# Fitting an antibody to a mixed surface on YtxJ

A protein surface that mixes exposed hydrophobic side chains with positive charges poses two problems at once: a binder must cover the greasy parts closely while leaving no charged or polar group buried without a partner. Such a site is found on the bacillithiol system redox-active protein YtxJ from Flavobacteriia, and the binder here is an antibody Fv. All structures are models, so every effect on binding is a prediction rather than a measurement.

The target, possibly one domain of the full protein: MKGVLPLTSVEELDKLDAHSNEGEGVLIYKHSTRCFISTMAERRLKDWDTGVLPIYYLDLLRYRDVSNEVSRRYGIQHQSPQLLWIKGGKCVEHTSHHGVSSEEIMDWMSHA

The starting antibody: VH: DVQLQESGPSLVKPSQTLSLTCSVTGDSITNDHYSWIRKFPGNRLEYMGYVNNDGGAFYNPSLKSRISITRDTSKNQYYLDLNSVTTEDTATYYCANYGGAYWGQGTLVTVSA VL: DIVLTQSPATLSVTPGNSVSLSCRASQSVGDDLHWYQQKSHESPRLLIKFASELQSGIPSRFSGSGSGTDFTLSINSVETEDFGMYFCQQIYTANSTFGGGTKLEIK

This is the structural model for those sequences.
Amino acid sequence: MKGVLPLTSVEELDKLDAHSNEGEGVLIYKHSTRCFISTMAERRLKDWDTGVLPIYYLDLLRYRDVSNEVSRRYGIQHQSPQLLWIKGGKCVEHTSHHGVSSEEIMDWMSHA
Amino acid sequence: DVQLQESGPSLVKPSQTLSLTCSVTGDSITNDHYSWIRKFPGNRLEYMGYVNNDGGAFYNPSLKSRISITRDTSKNQYYLDLNSVTTEDTATYYCANYGGAYWGQGTLVTVSA
Amino acid sequence: DIVLTQSPATLSVTPGNSVSLSCRASQSVGDDLHWYQQKSHESPRLLIKFASELQSGIPSRFSGSGSGTDFTLSINSVETEDFGMYFCQQIYTANSTFGGGTKLEIK
């Protein structure tokens, strides 16, 4: 995916949390490189304008400790793939599996 | 080199539960989603559902209260249970990964008195 | 359910000629459509993924096109091993569905 920010450590998650206080917040996208539904989700996100709402990309197979911390910190049960909207240090929307798409983000923002 | 193989009974009586096992080798079943598909006489394919890489499941609504798809990660196996079968459940049953690149050989299950 | 209608039901062809098989969806599925071949007594074999992407190991005489509701599988210069059943599948929703199939047979 182009224009995304890598999320590879808990320290970067702390920075992400602070970043979530700016603008409309940020997105966390959890991806599994061995999961076909993650491949579909990545294709459905390919045209998202990261200038509107930044995406932090989390490789689940490489950074499982970070994935566990996301679930603990924001209180959202882990799924693969998963998209979370973090605003003001809280998860305000999330979706998983076939729900992960640019259209879903647009729907979230239209009701914000 | 992922390989899938179905196992289970070839004959099941009406009203009983059809139970099948898919054994997966070459990768962990936690790394993908895995499906059950069946082919009826007459070449009609039906997607039955899948188990997620995290253990959750999706079921075809036409099968809703009769179907269960589960897994055992320690054995690298996932399972189909189809309750209250009738002769209309006679089909060849396949396991496959969600993307369709890997399929088992298929197993014919006949439902007959 | 998203209904996939395949046509024709049967297609007779002389080896060496080219054919096109149709799959029409009852609503848009984007490019989330796969094509499979199934020969007698064999498991389905994935040919085309995401409407137009050739699966690894599949001969280049197979190609797919279309998006939305209308999809085509093309076989350029049919060979004798190509005879059998062809199915489309949508994976746009979790409730995936298959078409009714097209039988490709020798003329």
């Amino acid at each position: 995916m182009k224009g995304v920010l890598p999320l590879t450590s808990v320290e970067e998650l702390d920075k992400l949390d602070a970043h979530s206080n700016e603008g409309e917040g940020v997105l966390i996208y959890k991806h599994s490189t061995r999961c076909f539904i993650s491949t579909m989700a990545e294709r459905r996100l390919k045209d998202w304008d990261t200038g509107v709402l930044p995406i932090y990309y989390l490789d689940l197979l490489r950074y499982r400790d970070v994935s566990n911390e996301v679930s603990r910190r924001y209180g959202i049960q882990h799924q693969s793939p998963q998209l979370l909207w973090i605003k003001g240090g809280k998860c305000v929307e999330h979706t998983s599996h076939h729900g992960v798409s640019s259209e879903e983000i647009m729907d979230w923002m239209s009701h914000a | 080199d992922v390989q899938l193989q179905e196992s289970g009974p070839s004959l099941v009586k009406p009203s009983q539960t059809l139970s099948l096992t898919c054994s997966v080798t070459g990768d962990s079943i936690t790394n993908d989603h895995y499906s059950w598909i069946r082919k009826f006489p007459g070449n009609r394919l039906e997607y039955m559902g899948y188990v997620n890489n995290d253990g959750g499941a999706f079921y075809n609504p036409s099968l809703k209260s009769r179907i269960s798809i589960t897994r055992d990660t320690s054995k690298n196996q996932y399972y189909l249970d189809l309750n209250s079968v009738t002769t209309e459940d006679t089909a060849t049953y396949y396991c496959a990964n969600y993307g369709g690149a890997y399929w088992g050989q298929g197993t014919l299950v006949t439902v007959s008195a | 359910d998203i209904v996939l209608t395949q046509s024709p039901a049967t297609l007779s062809v002389t080896p060496g000629n080219s054919v096109s098989l149709s799959c029409r969806a009852s609503q848009s599925v984007g490019d989330d459509l796969h094509w499979y071949q199934q020969k007698s007594h064999e498991s389905p074999r994935l040919l085309i993924k995401f409407a137009s992407e050739l699966q690894s190991g599949i001969p280049s005489r197979f190609s797919g096109s279309g998006s939305g509701t209308d999809f085509t599988l093309s076989i350029n210069s049919v060979e004798t091993e190509d005879f059998g059943m062809y199915f489309c599948q949508q994976i746009y929703t979790a409730n995936s569905t298959f078409g009714g199939g097209t039988k490709l047979e020798i003329k």

HC and LC mark the antibody's heavy and light chains, each numbered sequentially rather than by an antibody scheme. The target presents F36, I37, T39, M40, R43 and R44 on helix, with S32, R34, C35, L61, S80, H97 and H98 in nearby loops. At the start, HC D27 forms a salt bridge with target R34, LC D31 and LC E53 with target R43, and LC D32 with target R44. Each step modifies the template, meaning the best design so far, and is judged against it.

## Around the target's helical face

Step 1 makes the replacement LC F50Y in CDR-L2, and the predicted effect is negative. The template's phenylalanine lies against target F36, T39, M40 and R43. Tyrosine adds only a hydroxyl, which may be hard to accommodate in such a close fit. That is an inference, since the variant cannot be placed reliably on the target. LC F50 stays.

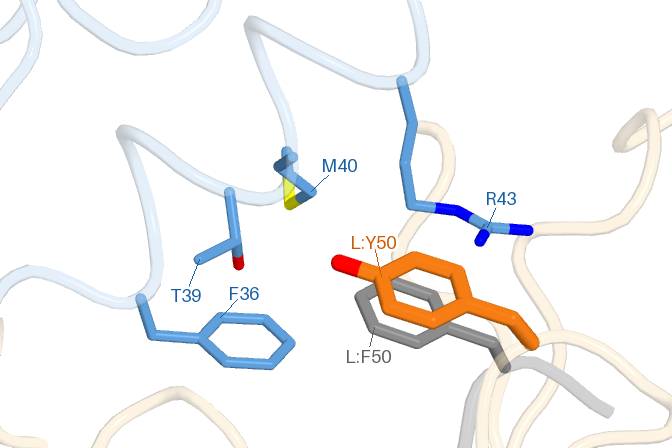
LC F50Y beside target F36, T39, M40 and R43, with the old side chain in gray, the new one in orange and target residues in blue. Throughout, dashed lines are the polar contacts of just the one model drawn; only those that persist from model to model count as bonds in the text.

Step 2 combines HC H33K in CDR-H1 with HC Y98G in CDR-H3, for a large predicted loss. HC H33 touches target C35 and I37, while HC Y98 covers target F36 and I37 and hydrogen-bonds to target H98. The variant has no dependable binding geometry. Removing one ring and exchanging another for a flexible cation plausibly leaves the hydrophobic patch poorly covered, but the blame cannot be divided. Neither replacement is kept.

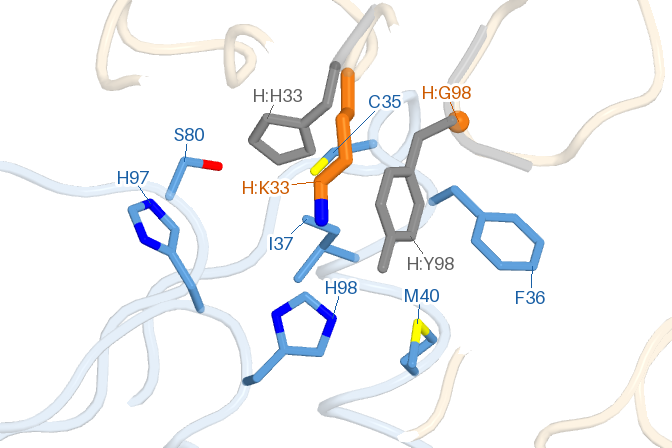
HC H33K and HC Y98G, laid onto the template's pose, with target C35, F36, I37, M40, H97 and H98.

Step 3 tries HC Y98E alone, which is predicted to be harmless. Glutamate still reaches target I37 but gives up target F36 and H98. Its neighbors adjust: HC H33 moves from target C35 to H97, HC Y50 moves from target I37 to H98, and HC N53 hydrogen-bonds to the backbone of target S80. These shifts may compensate for the missing ring. With no advantage to the change, the template keeps tyrosine.

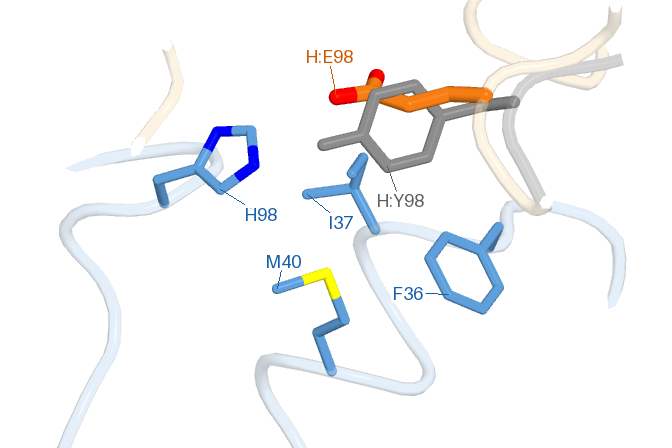
HC Y98E with target F36, I37, M40 and H98.

Step 4 shortens a CDR-L3 side chain with LC I91V, and predicted binding is essentially unchanged. Isoleucine touches target F36 and M40, whereas valine, one carbon smaller, reaches only M40. Meanwhile HC Y50 and LC A94 pick up target H98, perhaps offsetting the difference. The template retains LC I91.

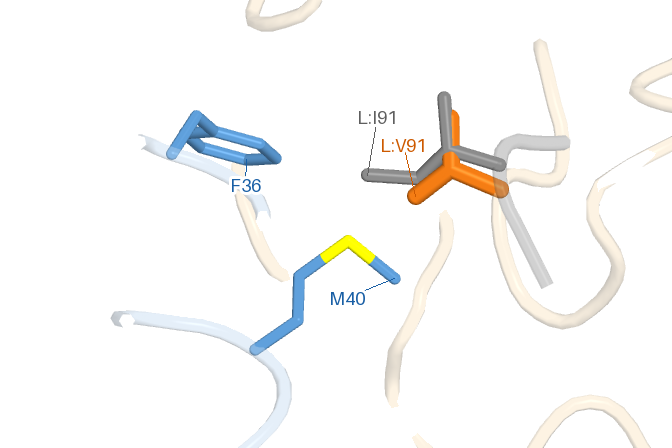
LC I91V with target F36 and M40.

In step 5, LC F50E and LC Y92E together are predicted to impair binding. LC Y92, in CDR-L3, uses its backbone to hydrogen-bond to target R44, and the model cannot settle the variant into a trustworthy complex. Acids might seem natural near arginines, but those already have partners, and glutamate is a poor substitute for a ring lying on target F36 and M40. This agrees with step 1, though either replacement could contribute. Both are dropped.

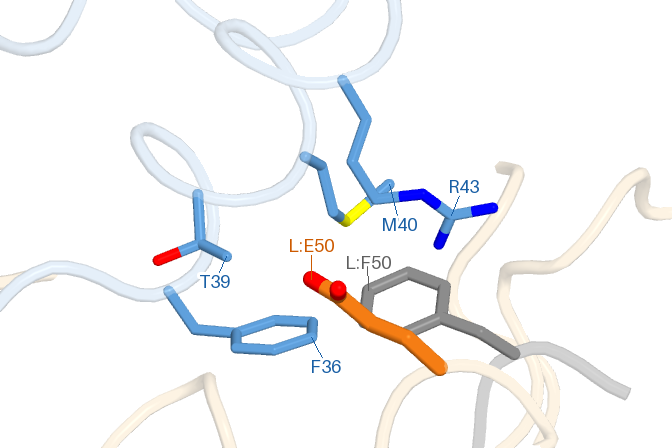
LC F50E with target F36, T39, M40 and R43.

Step 6 pairs HC G99F in CDR-H3 with LC I91L, giving a design that is less likely to bind, by the model. The glycine only grazes target F36, and the isoleucine meets target F36 and M40. No reliable arrangement emerges for the variant. A new ring beside a differently branched side chain may crowd F36, but the contacts cannot confirm this, and the template stands.

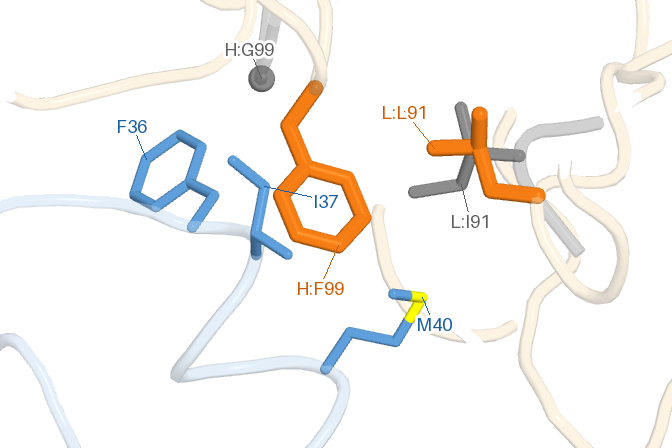
LC I91L and HC G99F with target F36, I37 and M40.

## CDR-H1 and CDR-H2 against the target's loops

Step 7, HC H33F, brings a large predicted gain. Histidine touches target C35 and I37; phenylalanine keeps I37 and reaches target H97 instead of C35. Nearby, HC Y50 trades target I37 for H98, HC N53 now bonds to the backbone of target S80, and LC H34 loses target F36. Similar shifts accompany the neutral step 3, so the likelier explanation is the ring itself: a nonpolar face suits I37 and costs less to remove from water than histidine does. This design becomes the template.

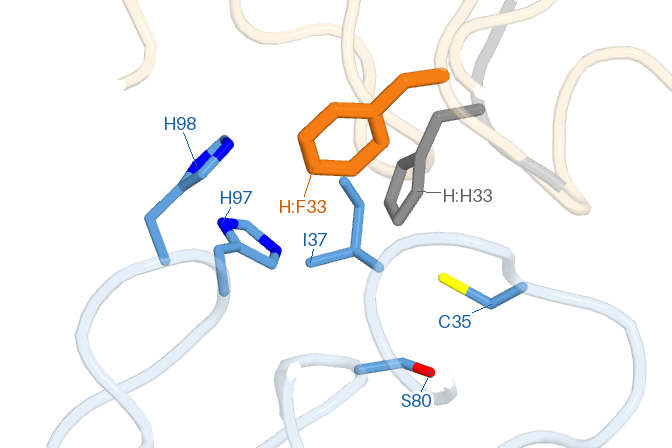
HC H33F with target C35, I37, S80, H97 and H98.

Step 8 makes HC N31F and HC F33Y, both in CDR-H1, with a neutral predicted effect. Phenylalanine at HC 31 keeps the asparagine's contact with target R34 and extends to target L61. Tyrosine at HC 33 retains target I37 and H97, hydrogen-bonds to the latter, and also touches target H98. Extra contacts need not mean a net benefit, and opposing effects could be canceling. The pair is not carried forward.

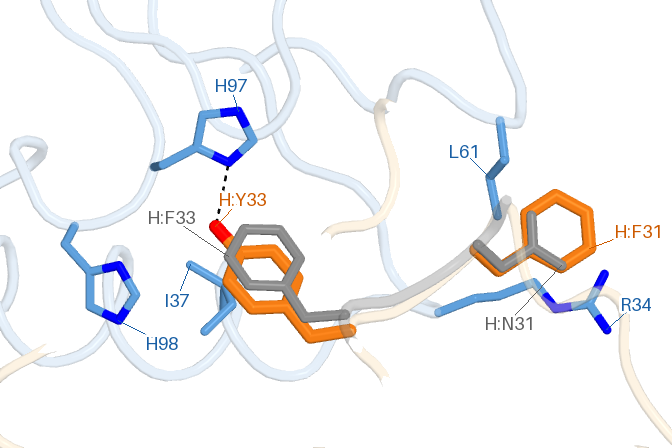
HC F33Y and HC N31F with target R34, I37, L61, H97 and H98.

For step 9, HC N52D and HC N53M in CDR-H2, the predicted effect is positive. Aspartate rests against target H97, which asparagine only brushes. Methionine gives up the hydrogen bond to the backbone of target S80 but spreads over target S32, C35 and S80, and HC D54 takes over that bond. HC F33 also gains target C35, and LC H34 regains target F36. The loop seems to add nonpolar coverage without leaving the target backbone unpartnered. Both replacements enter the template.

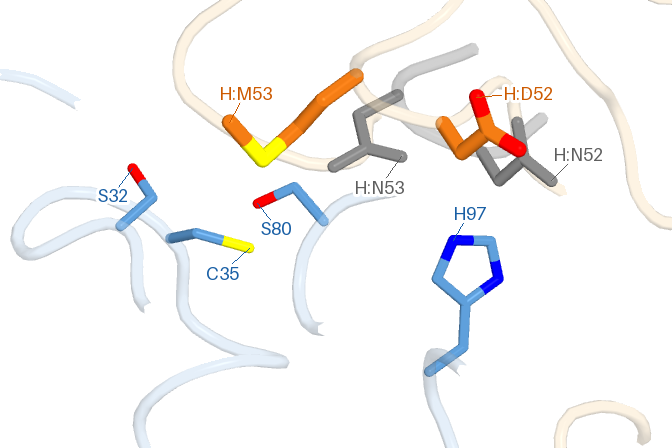
HC N53M and HC N52D with target S32, C35, S80 and H97.

Step 10 changes one of those positions again with HC D52S, and the result is a predicted loss. Serine hardly reaches target H97. Aspartate's length or its charge could suit the histidine, although no salt bridge is modeled. This supports keeping HC D52 without showing how much of the previous gain it supplies.

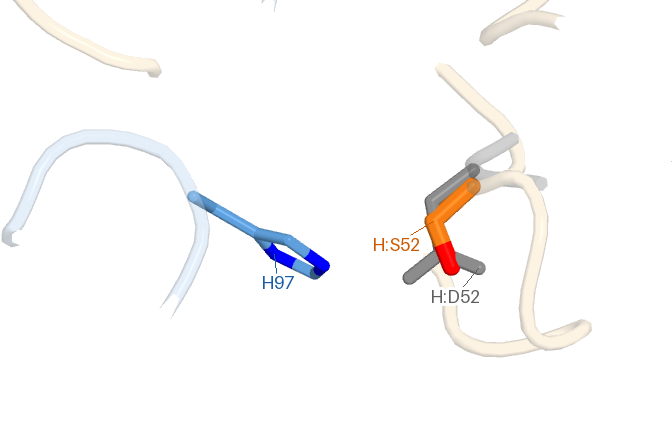
HC D52S with target H97.

Step 11 introduces HC Y50P in CDR-H2 and is predicted to be very harmful. The tyrosine lies against target H98, while the proline variant yields no credible complex. Proline removes both the aromatic ring and a backbone NH, so it may disturb the strand supporting this loop as well as the contact. HC Y50 remains.

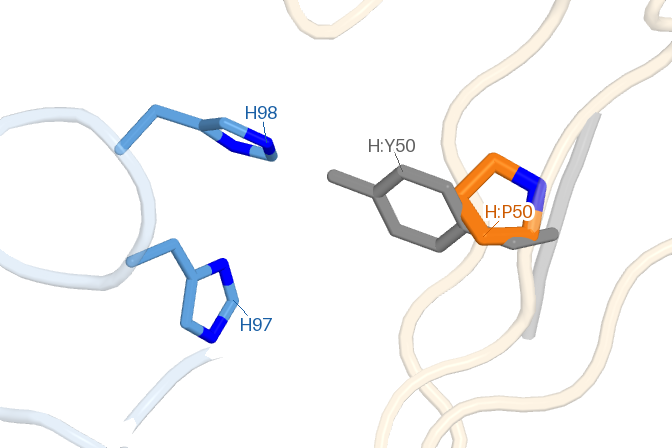
HC Y50P, laid onto the template's pose, with target H97 and H98.

Step 12 combines HC F33Y with HC G99S, and the predicted effect is negative. The tyrosine keeps target C35 and I37 and hydrogen-bonds to target H97 and the backbone of S80. Serine presses against target F36, which glycine scarcely meets. The new contacts do not explain the loss. Because HC F33Y is tolerated in step 8 and both pairs that enlarge HC G99 fare badly, suspicion falls on the serine, but neither replacement is tested alone. Both are discarded.

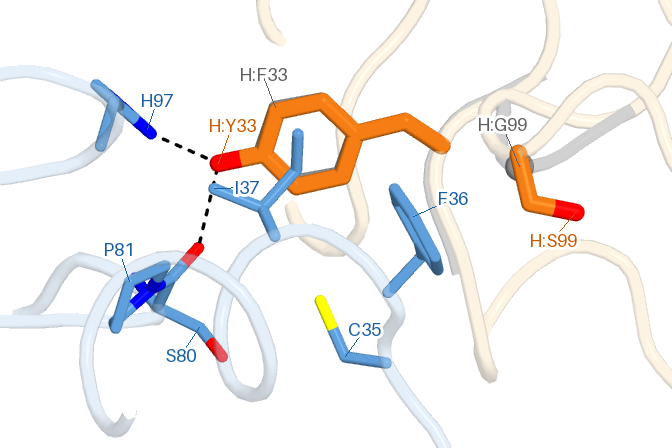
HC F33Y and HC G99S with target C35, F36, I37, S80 and H97.

## The neighborhood of target R34 and F36

Step 13, HC D32I in CDR-H1, is predicted to impair binding severely. Aspartate sits against target C35 and hydrogen-bonds to the backbone of target F36. Isoleucine cannot make that bond and only skims target R34 and C35, and the bond from HC D54 to target S80 disappears too. A carboxylate is a good acceptor for a backbone NH, and this one probably helps position the heavy chain. It stays.

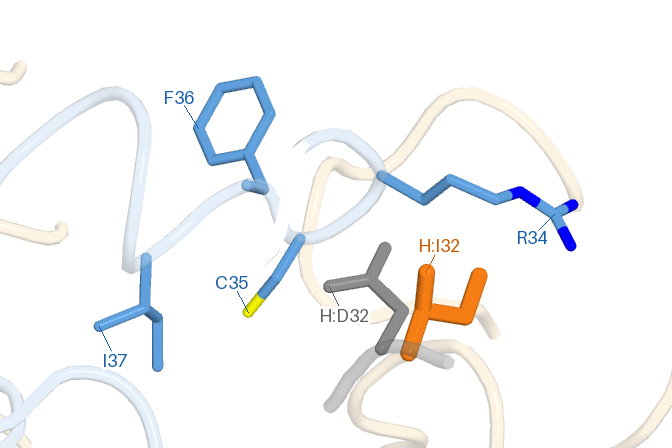
HC D32I with target R34, C35, F36 and I37.

Step 14 joins HC N31L to LC H34K in CDR-L1, and the design is more likely to bind, by the model. Leucine contacts target R34 as asparagine does, perhaps better matching the arginine's hydrocarbon stem. Lysine loses the histidine's contact with target F36 and finds no stable partner on the target, while LC D32 gains target M40. These modest changes do not clearly explain the improvement or assign it to either replacement. Both join the template.

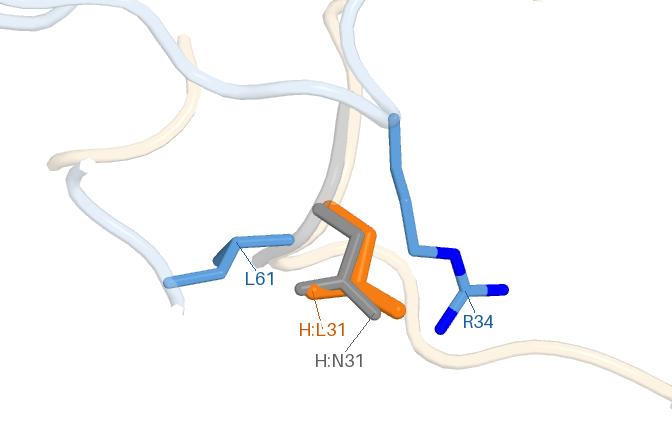
HC N31L with target R34 and L61.

Step 15 enlarges a CDR-H3 ring with HC Y98W, for a predicted loss. Tryptophan keeps target F36 and I37 and adds M40, but touches target H98 without the tyrosine's hydrogen bond. HC D32 gains target C35 and LC K49 gains target F36; however, HC D32 loses its backbone bond to F36, HC F33 loses C35, and HC Y50 loses H98. Since glutamate also forgoes the H98 bond without penalty, on an earlier template, bulk that displaces neighbors is the more plausible cause. HC Y98 is retained.

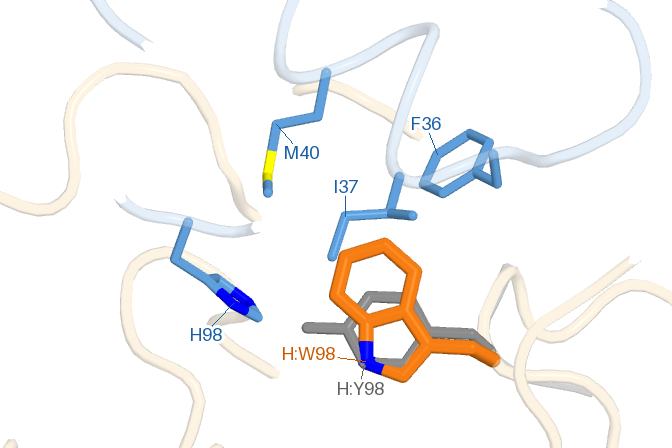
HC Y98W with target F36, I37, M40 and H98.

## What the site asks of a binder

The best design overall comes from step 14 and carries HC N31L, H33F, N52D and N53M with LC H34K. Its interface is modeled with confidence, and it shows a large predicted gain over the start.

Its sequence: VH: DVQLQESGPSLVKPSQTLSLTCSVTGDSITLDFYSWIRKFPGNRLEYMGYVDMDGGAFYNPSLKSRISITRDTSKNQYYLDLNSVTTEDTATYYCANYGGAYWGQGTLVTVSA VL: DIVLTQSPATLSVTPGNSVSLSCRASQSVGDDLKWYQQKSHESPRLLIKFASELQSGIPSRFSGSGSGTDFTLSINSVETEDFGMYFCQQIYTANSTFGGGTKLEIK

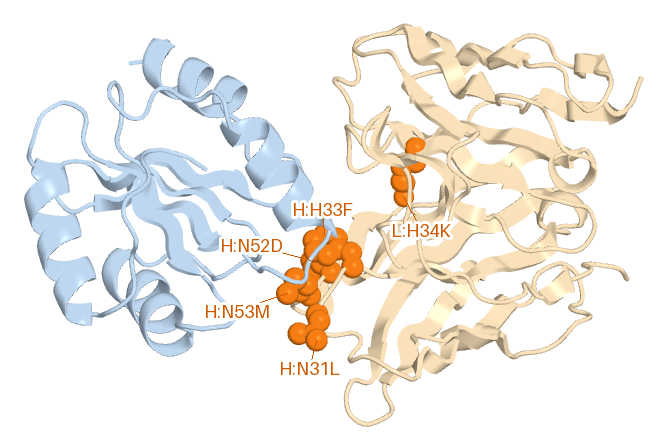
The whole final complex, with the target in pale blue, the antibody in pale orange and side chains that differ from the start as orange spheres.

The predictions favor well-fitted hydrophobic coverage of target C35, F36, I37 and M40: phenylalanine at HC 33 and LC 50, and isoleucine or valine at LC 91. Along the loops they favor tyrosine at HC 50 against target H98, aspartate at HC 52 against target H97, and, as part of a pair, methionine at HC 53. HC L31 and LC K34 are likewise supported only together.

Among polar contacts, the strongest predicted case is for HC D32 bonding to the backbone of target F36. The best model also keeps HC D54 on the backbone of target S80 and pairs HC D27, LC D31 and LC D32 with target R34, R43 and R44, respectively, though those residues are never varied.

The predictions argue against polar substitutes at LC 50, proline at HC 50, a hydrophobic replacement for HC D32, tryptophan at HC 98 and, less certainly, anything larger than glycine at HC 99. Added contacts appear to help only when the existing fit and backbone hydrogen bonding can accommodate them.